Scientist: The target is a PPOX class probable F420-dependent enzyme from Actinomycetes, possibly one domain of it: MPKPPVSEPVAELLAKANPATITTLRKDGTPVSVATWYLWQNGQVLVNMDVSRKRLEHMRRDPRVALTVLDSDGWYRHVSLQGRVARLYTDGDLTDIDRLARHYIGKQYPERSRGRVSALIDIDQWFAWGIDD

The starting binder is a nanobody, numbered sequentially along its chain: QVQLVESGGGLVQAGGSLRLSCAASGITSAIFATGWYRQAPGKERELVAGITSRGGSTYYADSVKGRFTISRDNAKNTVYLQMNSLKPEDTAVYYCAAILLPDFRPSYWGQGTQVTVSS

Predicted starting complex, target first:
Amino acid sequence: MPKPPVSEPVAELLAKANPATITTLRKDGTPVSVATWYLWQNGQVLVNMDVSRKRLEHMRRDPRVALTVLDSDGWYRHVSLQGRVARLYTDGDLTDIDRLARHYIGKQYPERSRGRVSALIDIDQWFAWGIDD
Amino acid sequence: QVQLVESGGGLVQAGGSLRLSCAASGITSAIFATGWYRQAPGKERELVAGITSRGGSTYYADSVKGRFTISRDNAKNTVYLQMNSLKPEDTAVYYCAAILLPDFRPSYWGQGTQVTVSS
């Protein structure tokens, strides 16, 4: 799998509001994959989750993650990302979830009272299918 | 914030029917989907049925397919679970949950309503 940076066509695809999954590892190494919003920013992936999520516990213990990003216009164009959580931090003013909400649904995030955590993910390797560079 | 209130539980004979209601209030536009979960004594809480707020896509656990029907009334912000052909193994506390994006997991729970199916 190619190393960073991703190609310009892949970066353009990742910049869209695409369907995505994130895979994290349980204590015993079992992979768990869930749907998520993400943002592609500065060669990193941003994800954001409620403080109560088990995936957050997984990330704290083991920073290795994988994402699959499917083109919103047709899933035969897609990107596999292998990376690791570089930072976990509280989204205390809801700035990050609002950026995600504006990107995916066109408005600020409507739930204002729950705690949220952001993860910044560095990319180690990538592979794209159906995307020419 | 979202508040959820269940109603409609009770005691019923095997083969009978009940209709559960889950009324939502607060920031209901934040709700991506509503799920009905149940928890029998000594068991983990399990998803029984779910419905998305837009499009009305539904999910049913295999144990209830053909017997339970989930529906929603958007004007009332209420989700219903019609439970037919009830069996003793359906005995549990039933909870509704509001599932929010982008987590696609429950963020709010109701207090629960007891369903008891006697043989």
């Amino acid at each position: 799998m190619p190393k960073p940076p991703v190609s310009e066509p892949v970066a353009e695809l990742l910049a869209k509001a695409n369907p995505a999954t994130i895979t994290t590892l349980r204590k015993d190494g079992t992979p768990v994959s869930v749907a998520t919003w993400y943002l592609w920013q500065n060669g990193q992936v941003l994800v954001n989750m409620d403080v109560s999520r088990k995936r957050l516990e997984h990330m704290r213990r083991d920073p290795r993650v994988a994402l699959t990003v499917l083109d919103s216009d047709g899933w035969y164009r897609h990107v596999s990302l292998q990376g690791r959580v570089a930072r976990l931090y509280t989204d205390g003013d809801l700035t990050d979830i609002d950026r995600l909400a504006r990107h995916y649904i066109g408005k600020q995030y409507p739930e204002r009272s729950r705690g949220r955590v952001s993860a910044l993910i560095d990319i180690d390797q990538w592979f794209a299918w159906g995307i020419d560079d | 914030q979202v508040q959820l209130v269940e109603s409609g539980g009770g005691l019923v004979q095997a083969g009978g029917s009940l209709r559960l209601s889950c009324a939502a209030s607060g920031i209901t536009s934040a709700i991506f989907a509503t799920g009905w979960y149940r928890q029998a004594p000594g068991k983990e809480r399990e998803l029984v049925a779910g419905i998305t707020s837009r499009g009305g896509s539904t999910y049913y656990a295999d144990s209830v397919k053909g017997r339970f029907t989930i529906s929603r009334d958007n004007a009332k912000n209420t989700v219903y679970l019609q439970m037919n052909s009830l069996k003793p193994e359906d005995t549990a506390v039933y909870y509704c949950a509001a599932i929010l994006l982008p987590d696609f997991r429950p963020s709010y729970w109701g207090q629960g309503t007891q369903v008891t199916v006697s043989s």

How does it sit?

Colleague: Every structure and outcome here is computed, and no affinity is measured. The binder docks mainly through CDR3. Its L101 and P102 rest on target W37, and its F104 on target A35. Its D103 forms salt bridges with target R53 and R116, S107 hydrogen-bonds to target R53 and R114, and Y108 to target E111 and S113. In CDR1, A30 touches target P110.

Scientist: The first round changes the binder's CDR3: P to M at position 102, S to E at 107 and Y to H at 108. Is that an improvement on the parent, our best design so far?

Colleague: No, it's predicted to be a large step backward. No reliable pose emerges, so the new contacts are unknown. The replacements remove a rigid proline lying against target W37, I97 and Y109, along with the serine and tyrosine hydroxyls. Any of these losses could matter. The parent stays.

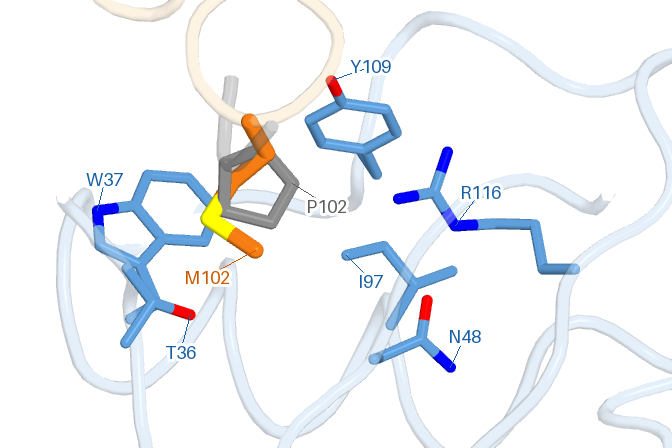
P to M at binder position 102 near target W37, I97 and Y109, with the old side chain gray, the new one orange and target residues blue. In every panel, a dashed line is a polar contact in that particular model; some don't hold up in repeat predictions, and the text doesn't count them.

Scientist: How is binding affected by F to G at position 104, S to Q at 107 and Y to K at 108?

Colleague: Very negatively, by prediction, and the pose is uncertain. Glycine leaves no side chain to cover target A35, while lysine puts a positive charge where the tyrosine lies against target R114. Both are plausible costs, though neither is isolated.

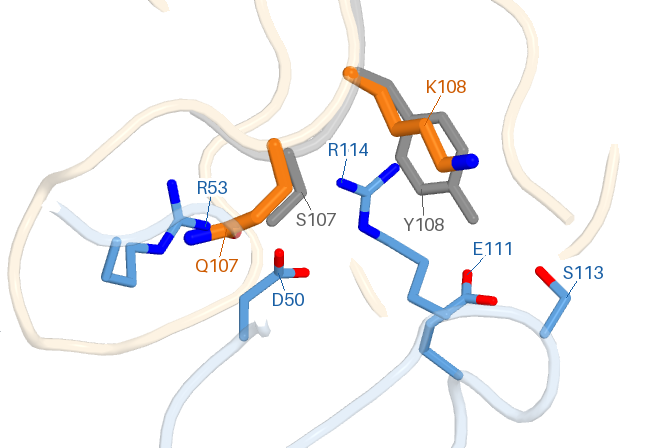
Y to K at binder position 108 and S to Q at 107, laid onto the parent's pose near target R53, E111 and R114.

Scientist: Might P to E at position 102 with R to Q at 105 bind more poorly?

Colleague: No, it should bind better, and it becomes the parent. Binder E102 keeps proline's packing on target W37 and I97, and adds salt bridges to target R55 and R116. It also makes a backbone hydrogen bond with W37; unlike proline, glutamate has a backbone NH to offer. Binder Q105 still touches target R53, losing a backbone hydrogen bond but removing a positive charge near target R55. Binder D103 gains a salt bridge to R55 while giving up contacts with target M49 and D50. Both replacements seem to suit this arginine-rich patch, so they share the credit.

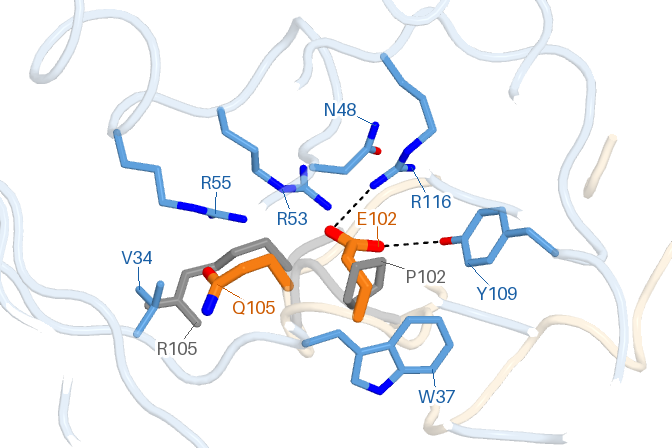
P to E at binder position 102 and R to Q at 105, with target W37, R53, R55 and R116.

Scientist: Explain briefly how S to D at position 29, A to H at 30 and S to G at 107 change binding.

Colleague: They boost predicted binding, and all are carried forward. In CDR1, position 29 goes from no steady contact to a salt bridge with target K107. The larger H30 reaches target Y109 as well as P110, and binder I27 now meets P110 too. Binder G107 loses serine's hydrogen bond to target R53 but keeps the backbone bond to target R114. Binder L101 shifts its backbone bond from target Y109 to W37. A firmer CDR1 foothold is a reasonable explanation, though the glycine may contribute.

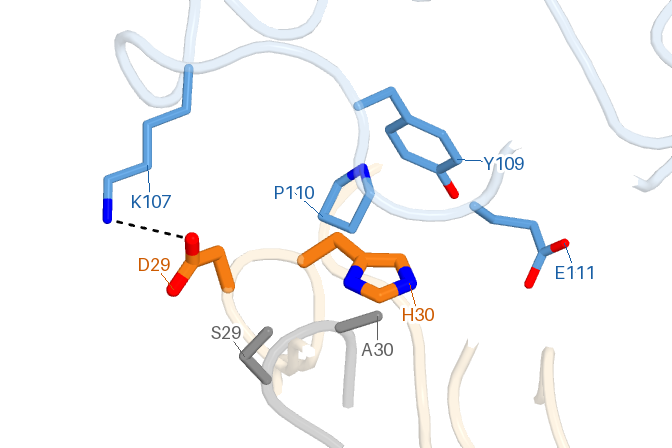
A to H at binder position 30 and S to D at 29, with target K107, Y109 and P110.

Scientist: Is F to L at position 104 likely to strengthen binding?

Colleague: Yes, likely, and this variant is the new parent. Leucine sits against target A35 just as phenylalanine does, and binder L101 actually loses its backbone bond to target W37. The gain belongs to this replacement alone, but the contacts don't explain it. Perhaps a smaller hydrophobic side chain fits more comfortably.

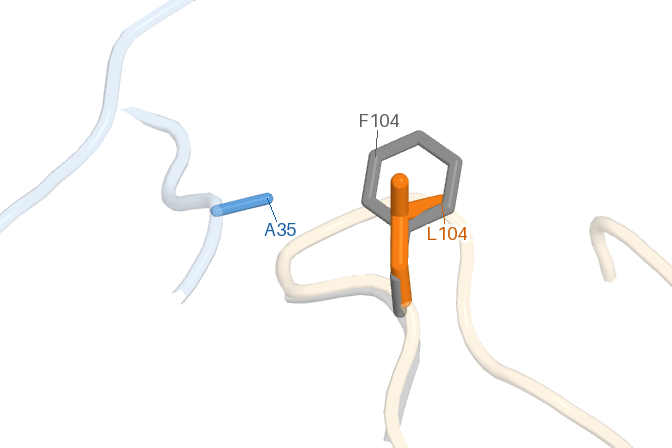
F to L at binder position 104, beside target A35.

Scientist: Do F to Y at position 32 and G to D at 55 improve on that parent?

Colleague: No, they're predicted to be on par. These binder positions, in CDR1 and CDR2, have no steady target contact before or after, so the added hydroxyl and charge find no partner there. Neither is kept.

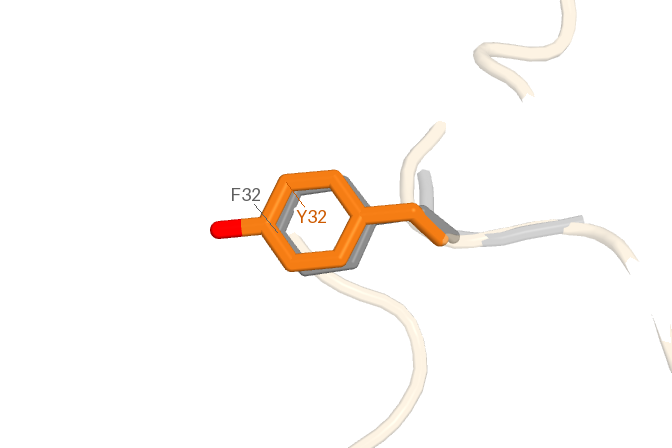
F to Y at binder position 32, with no target residue close enough to draw.

Scientist: What happens to binding with Q to D at position 105, G to K at 107 and Y to D at 108?

Colleague: It's predicted to fall sharply, with no dependable pose. Binder Q105 only grazes the target, but G107 bonds to target R114 through its backbone, and Y108 lies against target E111 and R114. Lysine may be unwelcome among the arginines, and aspartate trades a broad ring for a negative charge near E111.

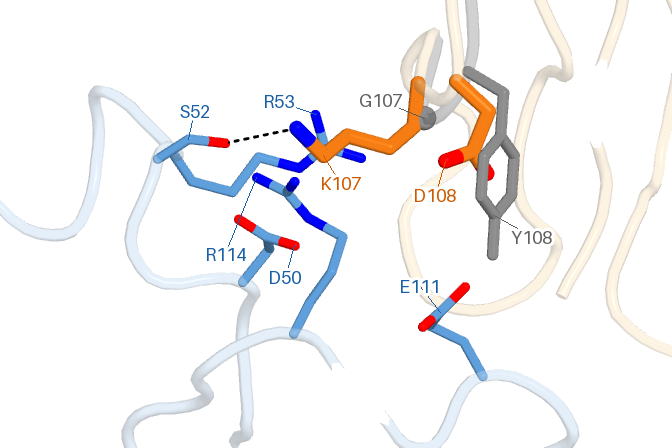
G to K at binder position 107 and Y to D at 108, near target R53, E111 and R114.

Scientist: Might F to Y at position 32, by itself, be expected to weaken binding?

Colleague: No, binding should be similar. Neither ring engages the target steadily, which agrees with the earlier paired replacement. The parent keeps F32.

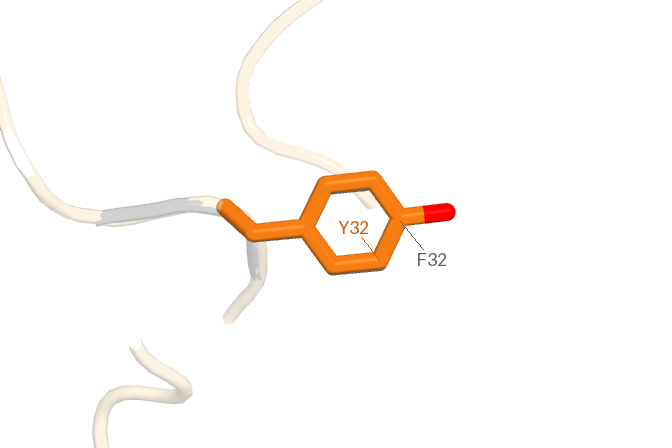
F to Y at binder position 32, with no target residue within drawing range.

Scientist: What do L to I at position 101, L to I at 104 and Y to G at 108 do?

Colleague: They severely erode predicted binding, and the pose becomes unclear. Isoleucine remains hydrophobic but branches nearer the backbone, which could alter the fit against target W37 and A35. Glycine removes the whole ring that meets target E111 and R114. That looks the harsher change, but the effects can't be separated.

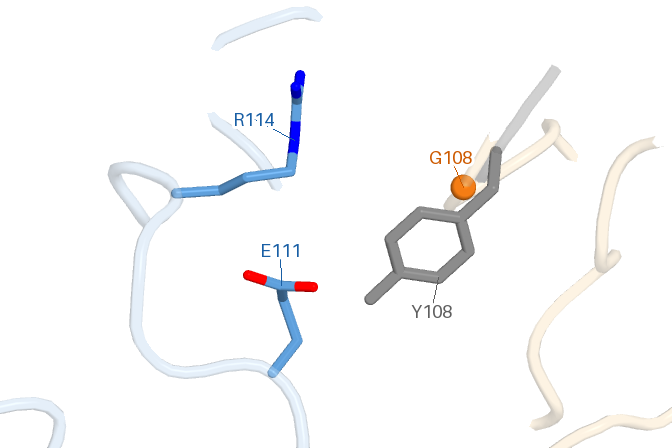
Y to G at binder position 108, beside target E111 and R114.

Scientist: Are D to S at position 29, H to S at 30 and G to S at 107 likely to strengthen binding?

Colleague: No, they probably weaken it greatly. Binder S29 loses the salt bridge to target K107. Binder S30 touches target P110 and E111 but no longer Y109, and binder I27 leaves P110. Binder S107 regains its hydrogen bond to target R53, and CDR3 picks up other contacts, yet these don't compensate. That supports the value of the CDR1 foothold, although serine at 107 could itself be a cost.

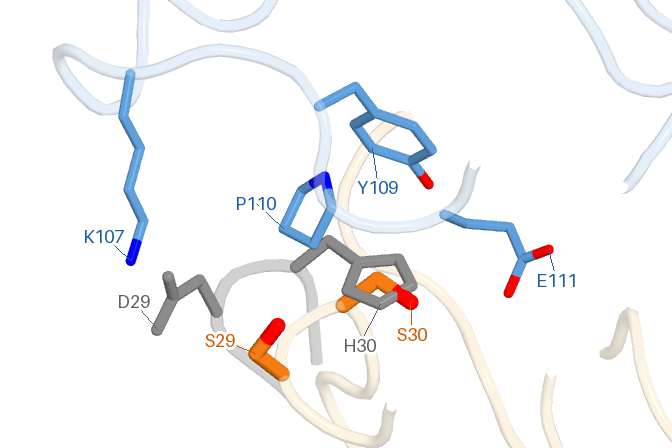
H to S at binder position 30 and D to S at 29, with target K107, Y109, P110 and E111.

Scientist: Does L to R at position 101, with E to N at 102 and D to V at 103, give a better binder?

Colleague: No, the prediction is a major step backward, without a credible pose. In the parent, L101 rests on target W37, E102 hydrogen-bonds to target Y109 and pairs with R116, and D103 pairs with target R53 and R55. Removing both acids and adding an arginine probably spoils the charge match with this positive surface.

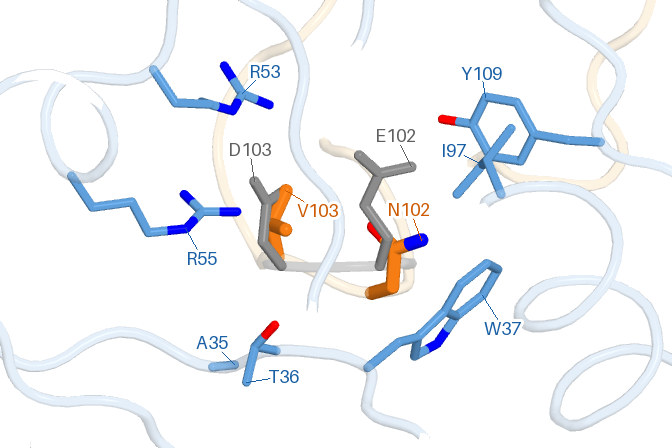
E to N at binder position 102 and D to V at 103, laid onto the parent's pose near target W37, R53, R55 and Y109.

Scientist: How is binding affected by L to V at position 101 and Y to T at 108?

Colleague: Negatively, by a wide predicted margin. Binder V101 still touches target W37. But T108 has no steady contact, where tyrosine hydrogen-bonds to target E111 and packs against E111 and R114. Neighbouring binder G107 also loses its backbone bond to R114. Threonine has a hydroxyl but apparently lacks the reach. This points toward the tyrosine, without clearing the valine.

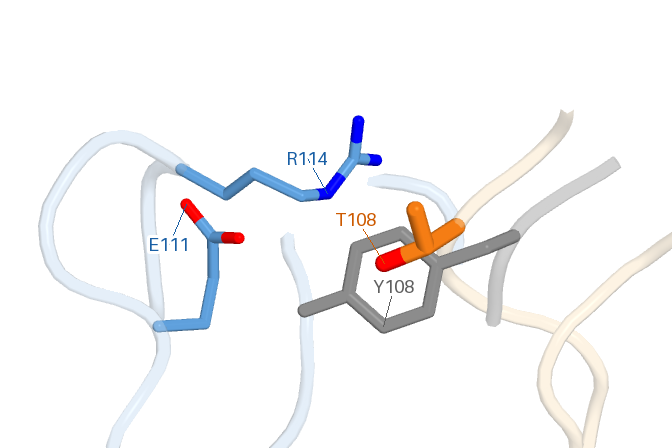
Y to T at binder position 108, with target E111 and R114.

Scientist: Might I to T at position 27 with L to A at 100 bind more poorly?

Colleague: Yes, poorer binding is expected. Binder T27 still meets target P110, and A100 brushes target R53 and Y109 as leucine does, so the contacts offer no clear reason. Both replacements shed hydrophobic bulk, which might help support the binder's loops.

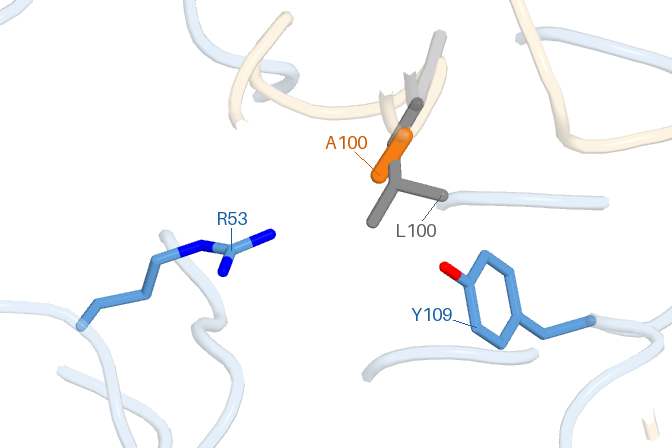
L to A at binder position 100, near target R53 and Y109.

Scientist: Explain how I to W at position 27 and G to T at 107 change binding.

Colleague: They erode it in the prediction. Despite its size, binder W27 only skims target P110, where isoleucine packs properly. Binder T107 hydrogen-bonds to target R53 and leans on R114, but glycine's backbone bond to R114 disappears, as does binder P106's to R53. A branched side chain may hold this stretch of backbone away from the target, though either replacement could be responsible.

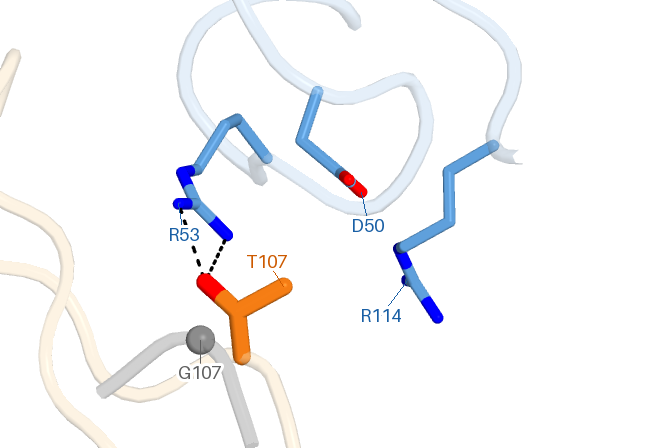
G to T at binder position 107, with target D50, R53 and R114.

Scientist: Are D to Q at position 29, E to Y at 102 and Y to V at 108 likely to tighten binding?

Colleague: No, they probably weaken it drastically, and no pose can be trusted. The replacements remove the charges that pair with target K107 and R116, plus the ring against target E111 and R114. With several anchors altered together, none can be singled out.

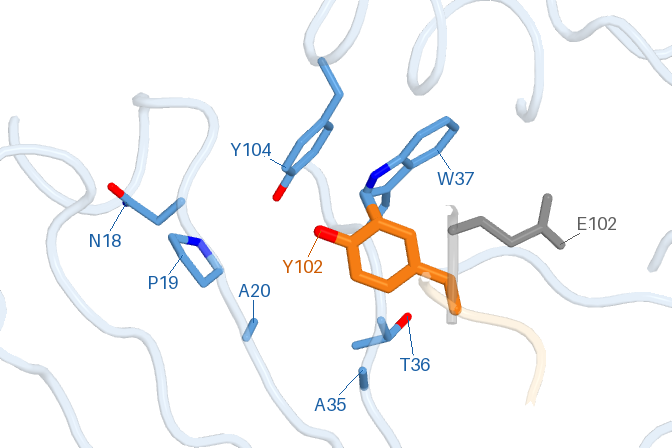
E to Y at binder position 102, with target A35, T36, W37 and Y104.

Scientist: Do R to K at position 54 and G to D at 55 beat the parent?

Colleague: No, predicted binding is about level. Both binder positions lie in CDR2 and make no steady target contact in either form. An added acid seems to offer little without a positive partner in reach.

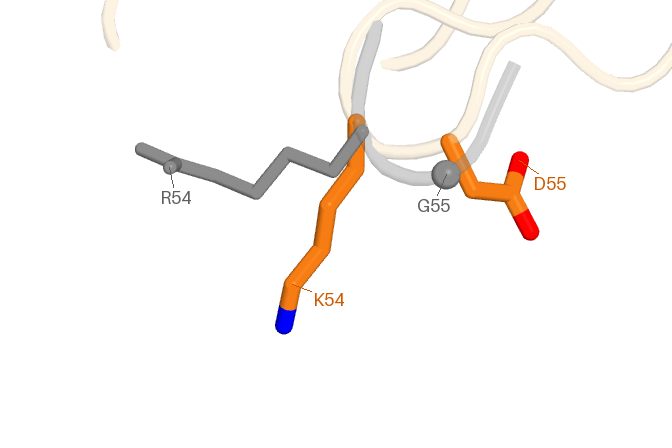
R to K at binder position 54 and G to D at 55, with no target residue close enough to draw.

Scientist: And how is binding affected by R to K at position 54 alone?

Colleague: It isn't, really, according to the prediction. The replacement preserves the charge, and neither side chain holds on to the target. The parent stands.

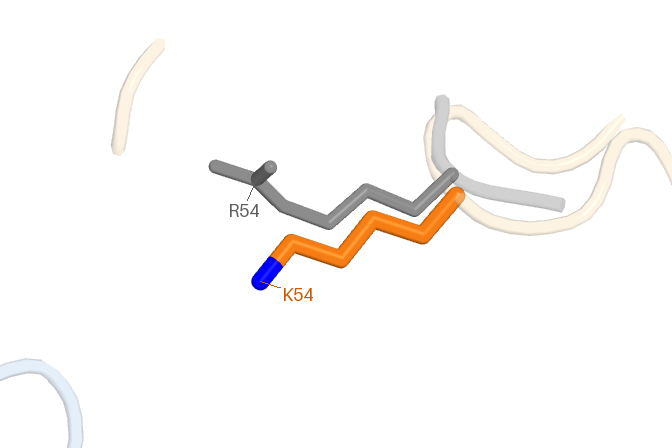
R to K at binder position 54, with no target residue within drawing range.

Scientist: Which design comes out best overall?

Colleague: The one from the fifth round, carrying D29, H30, E102, L104, Q105 and G107. It has a confidently modelled interface and is predicted to bind far better than the start.

Its sequence is: QVQLVESGGGLVQAGGSLRLSCAASGITDHIFATGWYRQAPGKERELVAGITSRGGSTYYADSVKGRFTISRDNAKNTVYLQMNSLKPEDTAVYYCAAILLEDLQPGYWGQGTQVTVSS

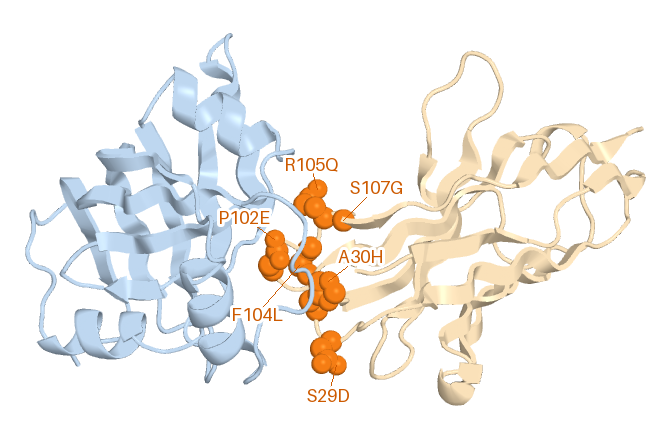
The whole final complex, with the target pale blue, the binder pale orange and side chains that differ from the start as orange spheres.

Scientist: So what does this target want from a binder?

Colleague: The predictions favor acids at binder positions 102 and 103, facing target R116, R53 and R55, with neutral glutamine nearby at 105. They favor leucine on either side, at 101 against target W37 and at 104 against target A35. Glycine at 107 and tyrosine at 108 suit target R114 and E111. In CDR1, they favor aspartate at 29 for target K107, histidine at 30 for target Y109 and P110, and isoleucine at 27 beside P110.

They argue against adding positive charge to CDR3, removing its acids, putting a side chain at 107, trimming L100 or replacing Y108, whose every replacement comes in a far poorer variant. Most of these lessons rest on combined replacements, and only the gain from L104 is isolated. The changes tried at binder positions 32, 54 and 55 make little predicted difference.